# Antibody substitutions at a nucleotidyltransferase surface

The target is a nucleotidyltransferase, or one domain of it: MEILLSALELIKNSSQELKSRFHLQSIGVFGSSARGEEDSDSDVDVLVEFEEGYVTFDNYADLMFHLEDLTGRKVDLATPDALHPRLKDRILEETVYA

The starting binder is an antibody Fv: VH: EVQLVQSGAEVKKPGASVKVSCKASGYTFTVYAMHWVRQAPGQGLEWIGGIVPGIGRTKYRQKFQGRVTMTADTSTSTVYMELSSLRSEDTAVYYCARFGFYFGPESYSDERFVWGQGTLVTVSS VL: DVQVTQSPSSLSASVGDRVTITCRSSQSLQNFAGRNYLSWYLHKPGKAPQLLIYEASNRASGVPDRFSGSGSGTDFTLTISSLQPEDFATYYCMQDYRFSATFGQGTKVEIK

The two are predicted to dock like this:
């Protein structure tokens, strides 16, 4: 029997591995995935906070590609420092953490 | 000053391979992806693919998948594009370019967009 | 793959004319923060492409104010308010959302 999982469920199921491998303080989804409005073709908006010393392009890129492989979907990977100030509070408030 | 300097022009026969280099300077090489774009005579600009230099991850336009290989040498800040099984329609000017996918303080400015001078590759019998 | 369609493919115009070129994407190029990953280039044979507009509406450094960009999501426009002799060239829109890029087919602007 095959079970189709949402992007949030796939990330939750891998949460401990993701945090360990990519040195994450937190990982969550926002946007349509957080509102339950996603479909199989929707982009996935992911918010991540890296542990100190691991905020690097290589780690960011590796994580983004890993999440695309994990979900089979296009991923927009954001960190709090990269958020536009006017949108930051809204995005932080709507994020559903894994 | 940020610069992308490419290797010189190449003349190849059909069926051969070509490897074009692009040496980057003036910035932290590993914080930007590098892309390759070509223009054949009488044609538009065409994206070939890109590479994330630090981790070696590549993405290629599907029509080039299987014929193109991109690599990076972080010790020399140089990216390479190798195109195999050359045909006459591969005659083009090949550019390396820095744009898009990046991680750094220049995220809101045009300074992230940089182009190499171009490398003419001619494929003829 | 993201498709980007440019219109018209060519046009004839005189110095001083207002020119409008459009670009349509098969997918939204706008990210979660409202940024549009669409740029406009001017290209002349023998030279590298010259960035005119980035993120839909921002003029690149050194680009004259007769060039402007507008639009968001899937529909974008480049406007040249008063053509100058140096503006006869081919123009491309490019999407670079995430780790990929797509160019429009180009618009050749020719002297009438």
């Amino acid at each position: 029997m095959e079970i189709l999982l949402s992007a949030l469920e796939l990330i939750k199921n891998s949460s401990q591995e993701l945090k360990s491998r990519f040195h994450l303080q937190s990982i969550g989804v926002f946007g349509s995935s957080a509102r339950g409005e996603e479909d199989s073709d929707s982009d996935v908006d992911v918010l991540v906070e890296f542990e100190e010393g691991y905020v690097t392009f290589d780690n960011y890129a590796d994580l983004m590609f890993h999440l695309e492989d994990l979900t089979g979907r296009k991923v927009d990977l954001a960190t709090p420092d990269a958020l536009h100030p006017r949108l930051k509070d809204r995005i932080l408030e709507e994020t559903v953490y894994a | 000053e940020v610069q992308l300097v490419q290797s010189g022009a190449e003349v190849k026969k059909p069926g051969a391979s070509v490897k074009v280099s692009c040496k980057a300077s003036g910035y932290t090489f590993t914080v930007y992806a590098m892309h390759w774009v070509r223009q054949a005579p009488g044609q538009g600009l065409e994206w070939i693919g890109g590479i994330v230099p630090g981790i070696g991850r590549t993405k290629y336009r599907q029509k080039f998948q299987g014929r193109v290989t991109m690599t990076a040498d972080t010790s020399t800040s140089t990216v390479y594009m190798e195109l195999s099984s050359l045909r006459s329609e591969d005659t083009a000017v090949y550019y390396c370019a820095r744009f898009g996918f990046y991680f750094g303080p220049e995220s809101y400015s045009d300074e992230r967009f940089v182009w190499g001078q171009g490398t003419l590759v001619t494929v003829s019998s | 793959d993201v498709q980007v369609t440019q219109s018209p493919s060519s046009l004839s115009a005189s110095v001083g004319d207002r020119v409008t070129i459009t670009c349509r994407s098969s997918q939204s190029l706008q990210n979660f923060a409202g940024r549009n990953y669409l740029s406009w280039y001017l290209h002349k044979p023998g030279k590298a492409p010259q960035l005119l507009i980035y993120e839909a509406s921002n003029r690149a450094s050194g680009v004259p104010d007769r060039f402007s960009g507008s639009g968001s999501g899937t529909d974008f426009t480049l406007t040249i308010s008063s053509l100058q002799p140096e503006d006869f060239a081919t123009y491309y829109c490019m999407q670079d959302y995430r780790f990929s890029a797509t160019f429009g087919q180009g618009t050749k602007v020719e002297i009438k």

The site combines a hydrophobic helical face (Phe57, Tyr60, Ala61, Met64, Phe65), bordered by Asp58 and Asp62, with a charged patch (Asp43, Lys74, Asp76) and a nonpolar one around Phe30 and Leu83. All structures and outcomes here are predicted, not measured.

Binder residues are marked VH or VL and numbered sequentially along each chain; unmarked residues are the target's. Each design is compared with its parent, the best design so far.

## Design 1: VL Arg98→Tyr

Is the VL Arg98→Tyr variant a weaker or stronger partner?

Result: Stronger, by prediction. In CDR-L3, the arginine forms salt bridges with Asp43 and Asp76 and hydrogen-bonds to the Val75 backbone, but lies against Lys74. Tyrosine hydrogen-bonds to Asp43 and meets Lys74 without a positive charge, which may suit this mixed patch. VL Phe32 also gains contact with Ile91. This becomes the parent.

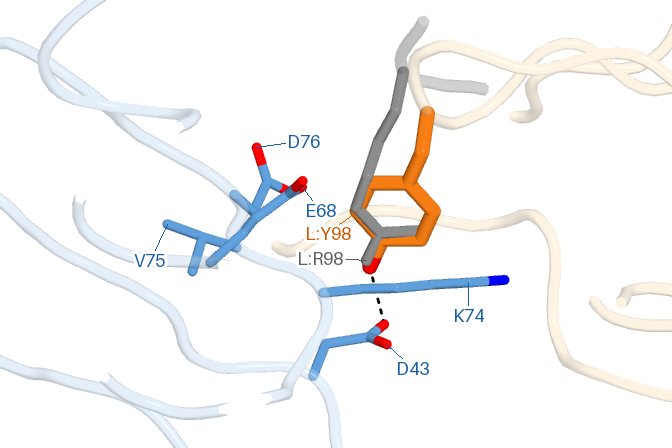
VL Arg98→Tyr, with the old side chain gray, the new one orange, and target residues including Asp43, Lys74 and Asp76 blue. Dashes in these pictures mark polar contacts in a single prediction; the discussion ignores those that don't recur across predictions.

## Design 2: VH Phe101→Leu and VL Tyr97→Arg

How do VH Phe101→Leu and VL Tyr97→Arg rate together?

Result: Most likely beneficial to predicted binding. In CDR-H3, leucine keeps Phe57 and Met64 but gives up Tyr60, Ala61 and Phe65. VL Arg97 replaces a hydrogen bond to Asp76 with salt bridges to Asp43 and Asp76, despite nearby Lys74. VH Lys59 also pairs with Glu68. Charge pairing may explain the gain, though neither substitution is tested alone. Both carry forward.

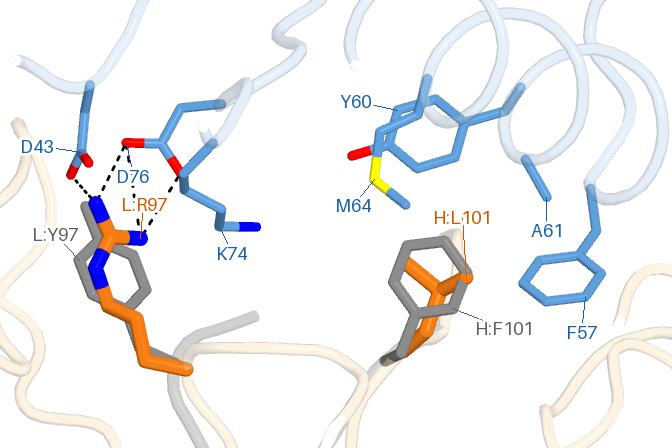
VH Phe101→Leu and VL Tyr97→Arg, with Phe57, Met64, Asp43 and Asp76.

## Design 3: VL Phe32→Leu and VL Phe99→Gln

Do VL Phe32→Leu and VL Phe99→Gln raise, lower or preserve binding?

Result: They sharply lower predicted binding. In the parent, VL Phe32 nestles among Phe30, Leu83 and Ile91, while VL Phe99 meets Phe65. The variant cannot be placed reliably. Lost aromatic packing is a plausible cause, at either position or both.

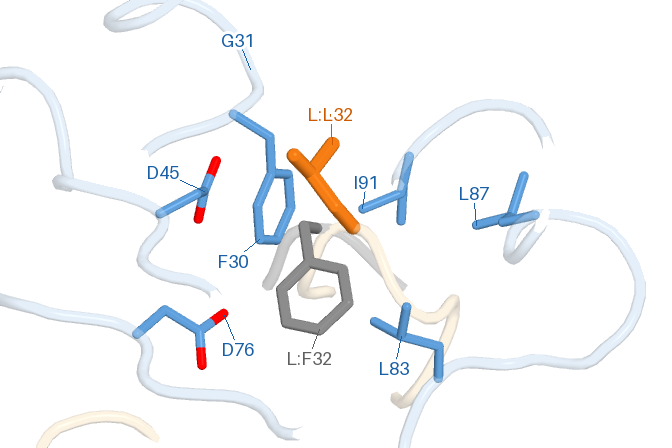
VL Phe32→Leu, with Phe30, Leu83 and Ile91.

## Design 4: VH Tyr32→Pro

Does VH Tyr32→Pro make a weaker or stronger partner?

Result: Much weaker, the prediction suggests. Proline presses against Phe57, which tyrosine only grazes, but the binder shifts. VH Val31 loses Phe57, VL Phe32 loses Ile91, and VL Arg97 loses a backbone hydrogen bond to Lys74. Proline's constrained backbone may distort CDR-H1.

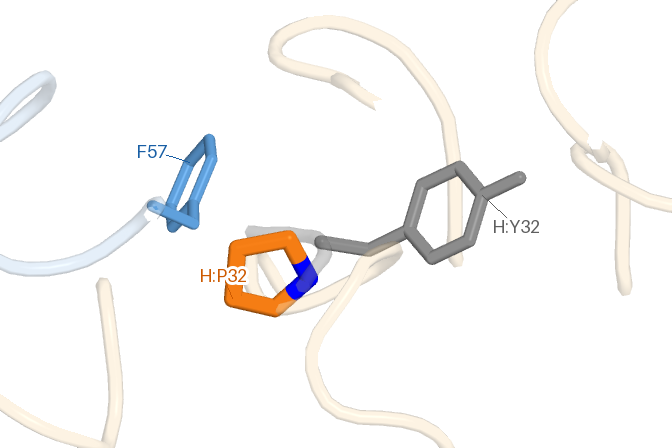
VH Tyr32→Pro beside Phe57.

## Design 5: VH Tyr32→Leu and VH Gly54→Glu

How does combining VH Tyr32→Leu with VH Gly54→Glu rate?

Result: Very harmful to modelled binding. Leucine makes fuller contact with Phe57, while glutamate brings a negative charge against Asp58, which glycine scarcely reaches. The VL Phe32 contact with Ile91 is also lost. Repulsion is a reasonable suspect, but the two effects cannot be separated.

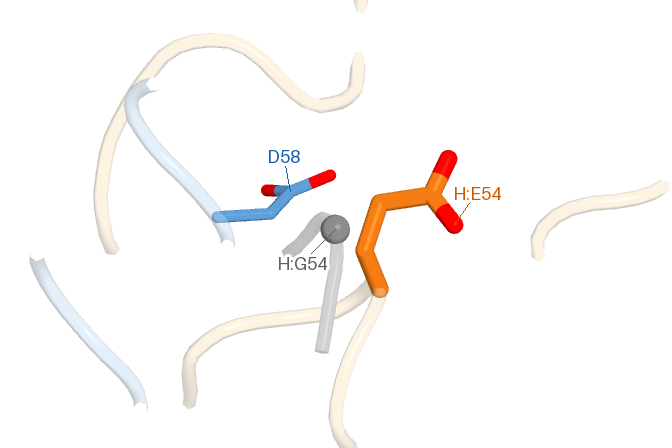
VH Gly54→Glu beside Asp58.

## Design 6: VH Ile55→Arg

Does VH Ile55→Arg raise, lower or preserve binding?

Result: It raises predicted binding. This CDR-H2 isoleucine rests against Asp58, Ala61 and Asp62. Arginine adds a salt bridge to Asp62 and a backbone hydrogen bond to Asp58, plausibly a better match for this acidic edge. VH Arg57 switches from Asp69 to Asp62, and VH Leu101 reaches Tyr60. This becomes the parent.

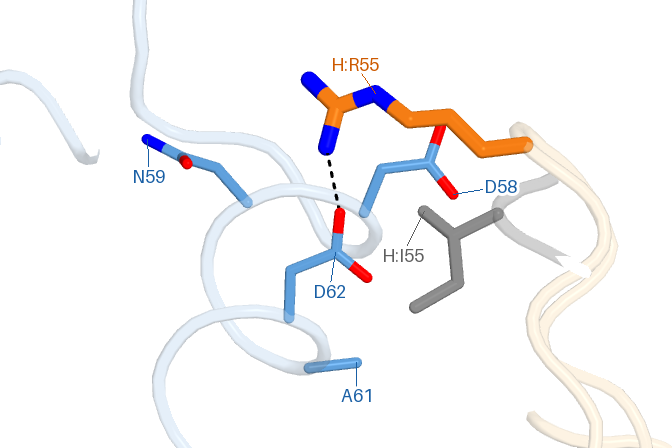
VH Ile55→Arg, with Asp58, Ala61 and Asp62.

## Design 7: VH Tyr108→Phe

Is the VH Tyr108→Phe variant weaker or stronger?

Result: Apparently neither, as modelled. Both rings lie against His84, suggesting that the hydroxyl adds little. The parent stays.

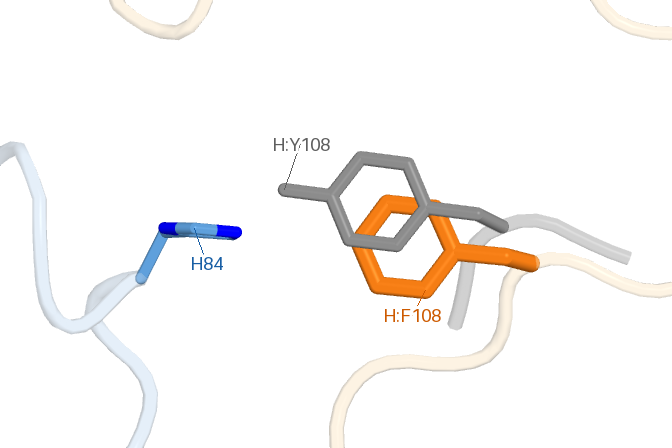
VH Tyr108→Phe beside His84.

## Design 8: VH Gly104→Leu

How does VH Gly104→Leu rate as a substitution?

Result: Most likely harmful to computed binding. Glycine brushes Ala82, whereas leucine finds no lasting contact. CDR-H3 may need glycine's small size or flexibility here.

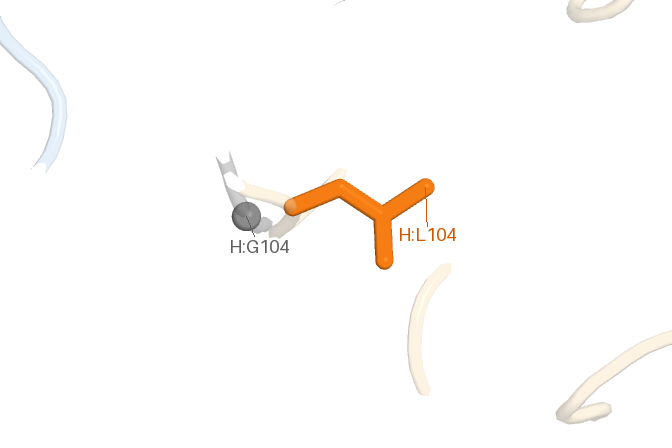
VH Gly104→Leu, with no target residue close enough to draw.

## Design 9: VL Tyr98→Arg

Does VL Tyr98→Arg raise, lower or preserve binding?

Result: It greatly lowers predicted binding. Arginine only skims Asp43 and Lys74, losing tyrosine's hydrogen bond. The binder shifts, and the bridge from VH Lys59 to Glu68 breaks. With VL Arg97 now engaging the aspartates, a second positive charge may be poorly accommodated.

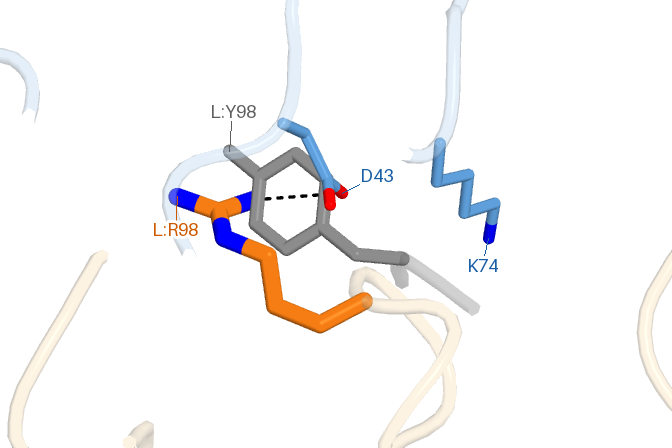
VL Tyr98→Arg near Asp43 and Lys74, with the parent overlaid on the new pose.

## Design 10: VH Gly104→Arg

Does VH Gly104→Arg give a weaker or stronger partner?

Result: Weaker, by prediction. Like leucine, arginine replaces a faint touch on Ala82 with no stable contact, and VH Tyr108 also loses His84. Two chemically different replacements now suggest that the loop's shape depends on glycine.

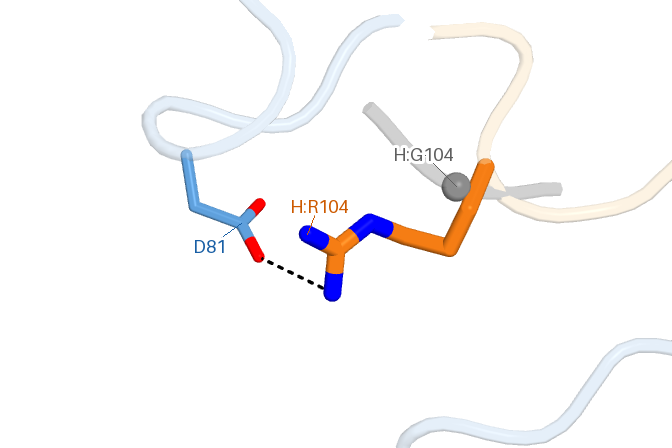
VH Gly104→Arg, with Asp81.

## Design 11: VH Thr30→Ile

How does VH Thr30→Ile rate?

Result: Most likely neutral for modelled binding. Either CDR-H1 side chain only grazes Phe57, so extra hydrophobic surface seems to have little to act on. The parent stays.

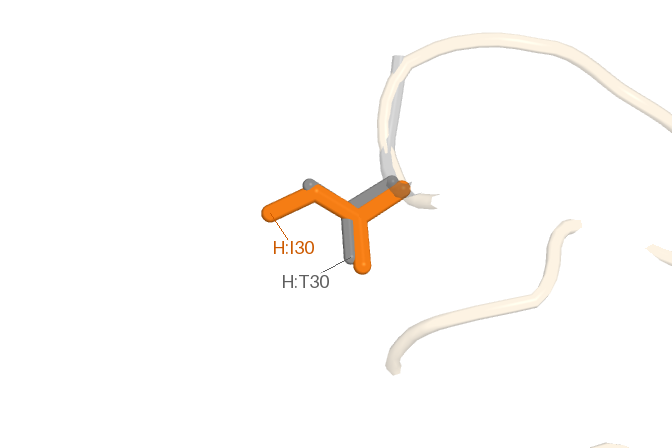
VH Thr30→Ile, with no target residue close enough to draw.

## Design 12: VH Gly54→Gln and VH Arg55→Leu

Do VH Gly54→Gln and VH Arg55→Leu raise, lower or preserve binding?

Result: They lower predicted binding steeply. Glutamine leans on Asp58, while leucine keeps the backbone hydrogen bond but cannot form the Asp62 salt bridge. CDR-H3 contacts with Tyr60 and His84 also drop away. Crowding, lost charge or both could be responsible.

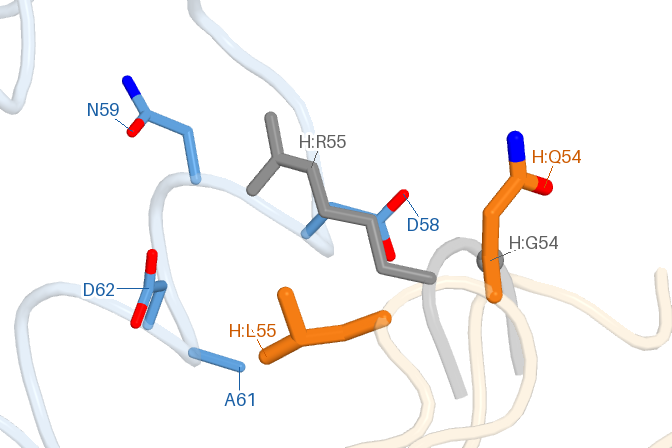
VH Gly54→Gln and VH Arg55→Leu, with Asp58, Ala61 and Asp62.

## Design 13: VH Arg55→Ile and VL Tyr37→Ile

Do VH Arg55→Ile and VL Tyr37→Ile make a weaker or stronger partner?

Result: Apparently neither, by prediction. VH Ile55 gives up the Asp62 salt bridge, while VH Arg57 regains Asp69 and VL Phe32 gains a backbone hydrogen bond with His84. Neither residue at VL position 37 makes steady contact. The contacts do not clearly explain why undoing an earlier gain costs nothing here. The parent stays.

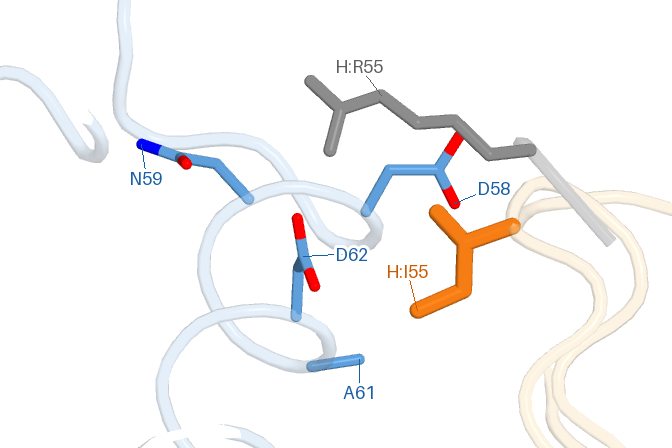
VH Arg55→Ile, with Asp58, Ala61 and Asp62.

## Design 14: VH Val52→Asp

How does VH Val52→Asp rate?

Result: Very harmful to expected binding. Valine sits against Phe57 and Ala61, and the variant has no dependable placement. Burying a carboxylate on this nonpolar face, near Asp58, is probably costly.

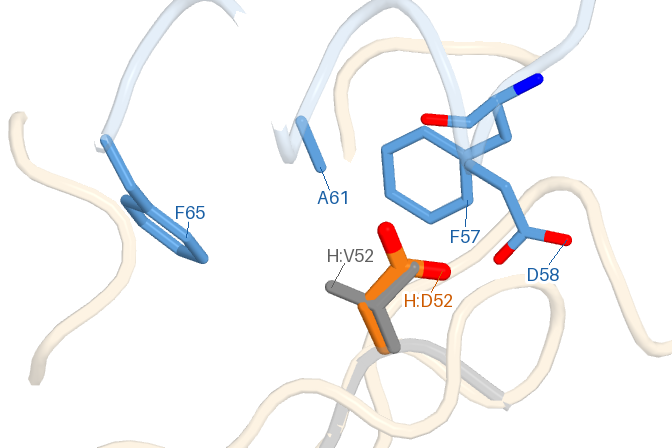
VH Val52→Asp overlaid on the parent's pose, with Phe57, Asp58, Ala61 and Phe65.

## Design 15: VH Tyr32→Val and VH Tyr108→Leu

Do VH Tyr32→Val and VH Tyr108→Leu raise, lower or preserve binding?

Result: They lower computed binding. Valine, like tyrosine, hardly reaches Phe57, while leucine loses the His84 contact that both aromatic rings make. That loss may matter, though a CDR-H1 effect cannot be excluded.

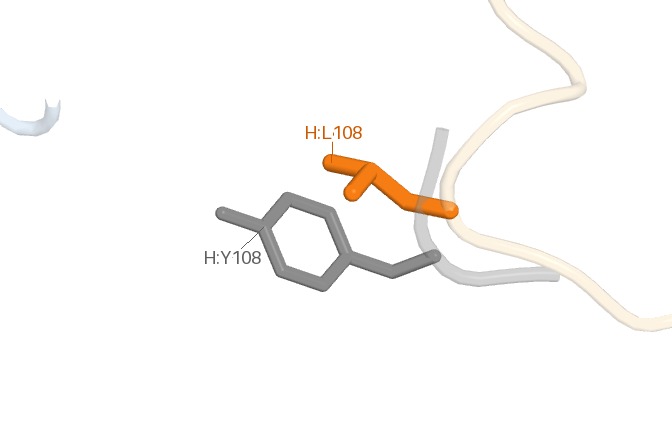
VH Tyr108→Leu, with the parent overlaid on the new pose and no target residue close enough to draw.

## Design 16: VH Arg57→Val

Is the VH Arg57→Val variant a weaker or stronger partner?

Result: Far weaker, as predicted. Arginine pairs with Asp62 and lies along Phe65. The variant yields no reliable pose, perhaps because short, uncharged valine cannot fill both roles.

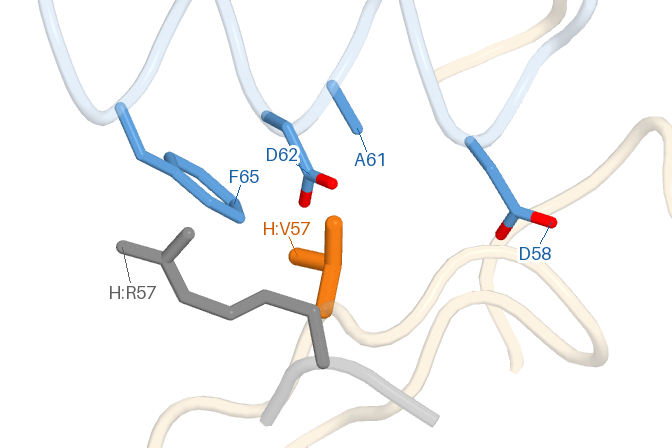
VH Arg57→Val overlaid on the parent's pose, with Asp62 and Phe65.

## What does this target want from a binder?

The best overall is Design 6: VH: EVQLVQSGAEVKKPGASVKVSCKASGYTFTVYAMHWVRQAPGQGLEWIGGIVPGRGRTKYRQKFQGRVTMTADTSTSTVYMELSSLRSEDTAVYYCARFGLYFGPESYSDERFVWGQGTLVTVSS VL: DVQVTQSPSSLSASVGDRVTITCRSSQSLQNFAGRNYLSWYLHKPGKAPQLLIYEASNRASGVPDRFSGSGSGTDFTLTISSLQPEDFATYYCMQDRYFSATFGQGTKVEIK

It carries VH Ile55→Arg, VH Phe101→Leu, VL Tyr97→Arg and VL Arg98→Tyr. Its interface is confidently modelled, and its predicted binding far exceeds that of the start.

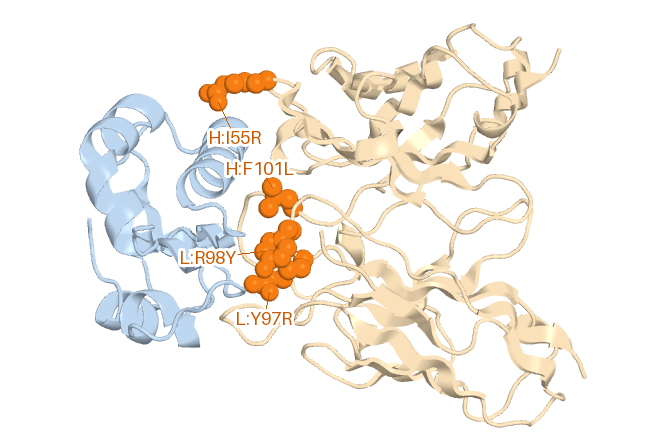
The final complex, with the target pale blue, the binder pale orange and the substituted side chains as orange spheres.

The predictions favor nonpolar side chains on the helical face, supplied by VH Val52, VH Leu101, VH Phe103 and VL Phe99. They also appear to favor aromatic rings at VL position 32, against Phe30 and Leu83, and at VH position 108, against His84.

Around these, they favor positive charges with acidic partners: VH Arg57 and, less decisively, VH Arg55 at Asp62, VH Lys59 at Glu68, and VL Arg97 at Asp43 and Asp76, beside neutral VL Tyr98.

They disfavor aspartate at VH position 52, proline at VH position 32, arginine at VL position 98 and large replacements for VH Gly104. Keeping VH Gly54 also looks prudent, although it is only changed alongside other substitutions.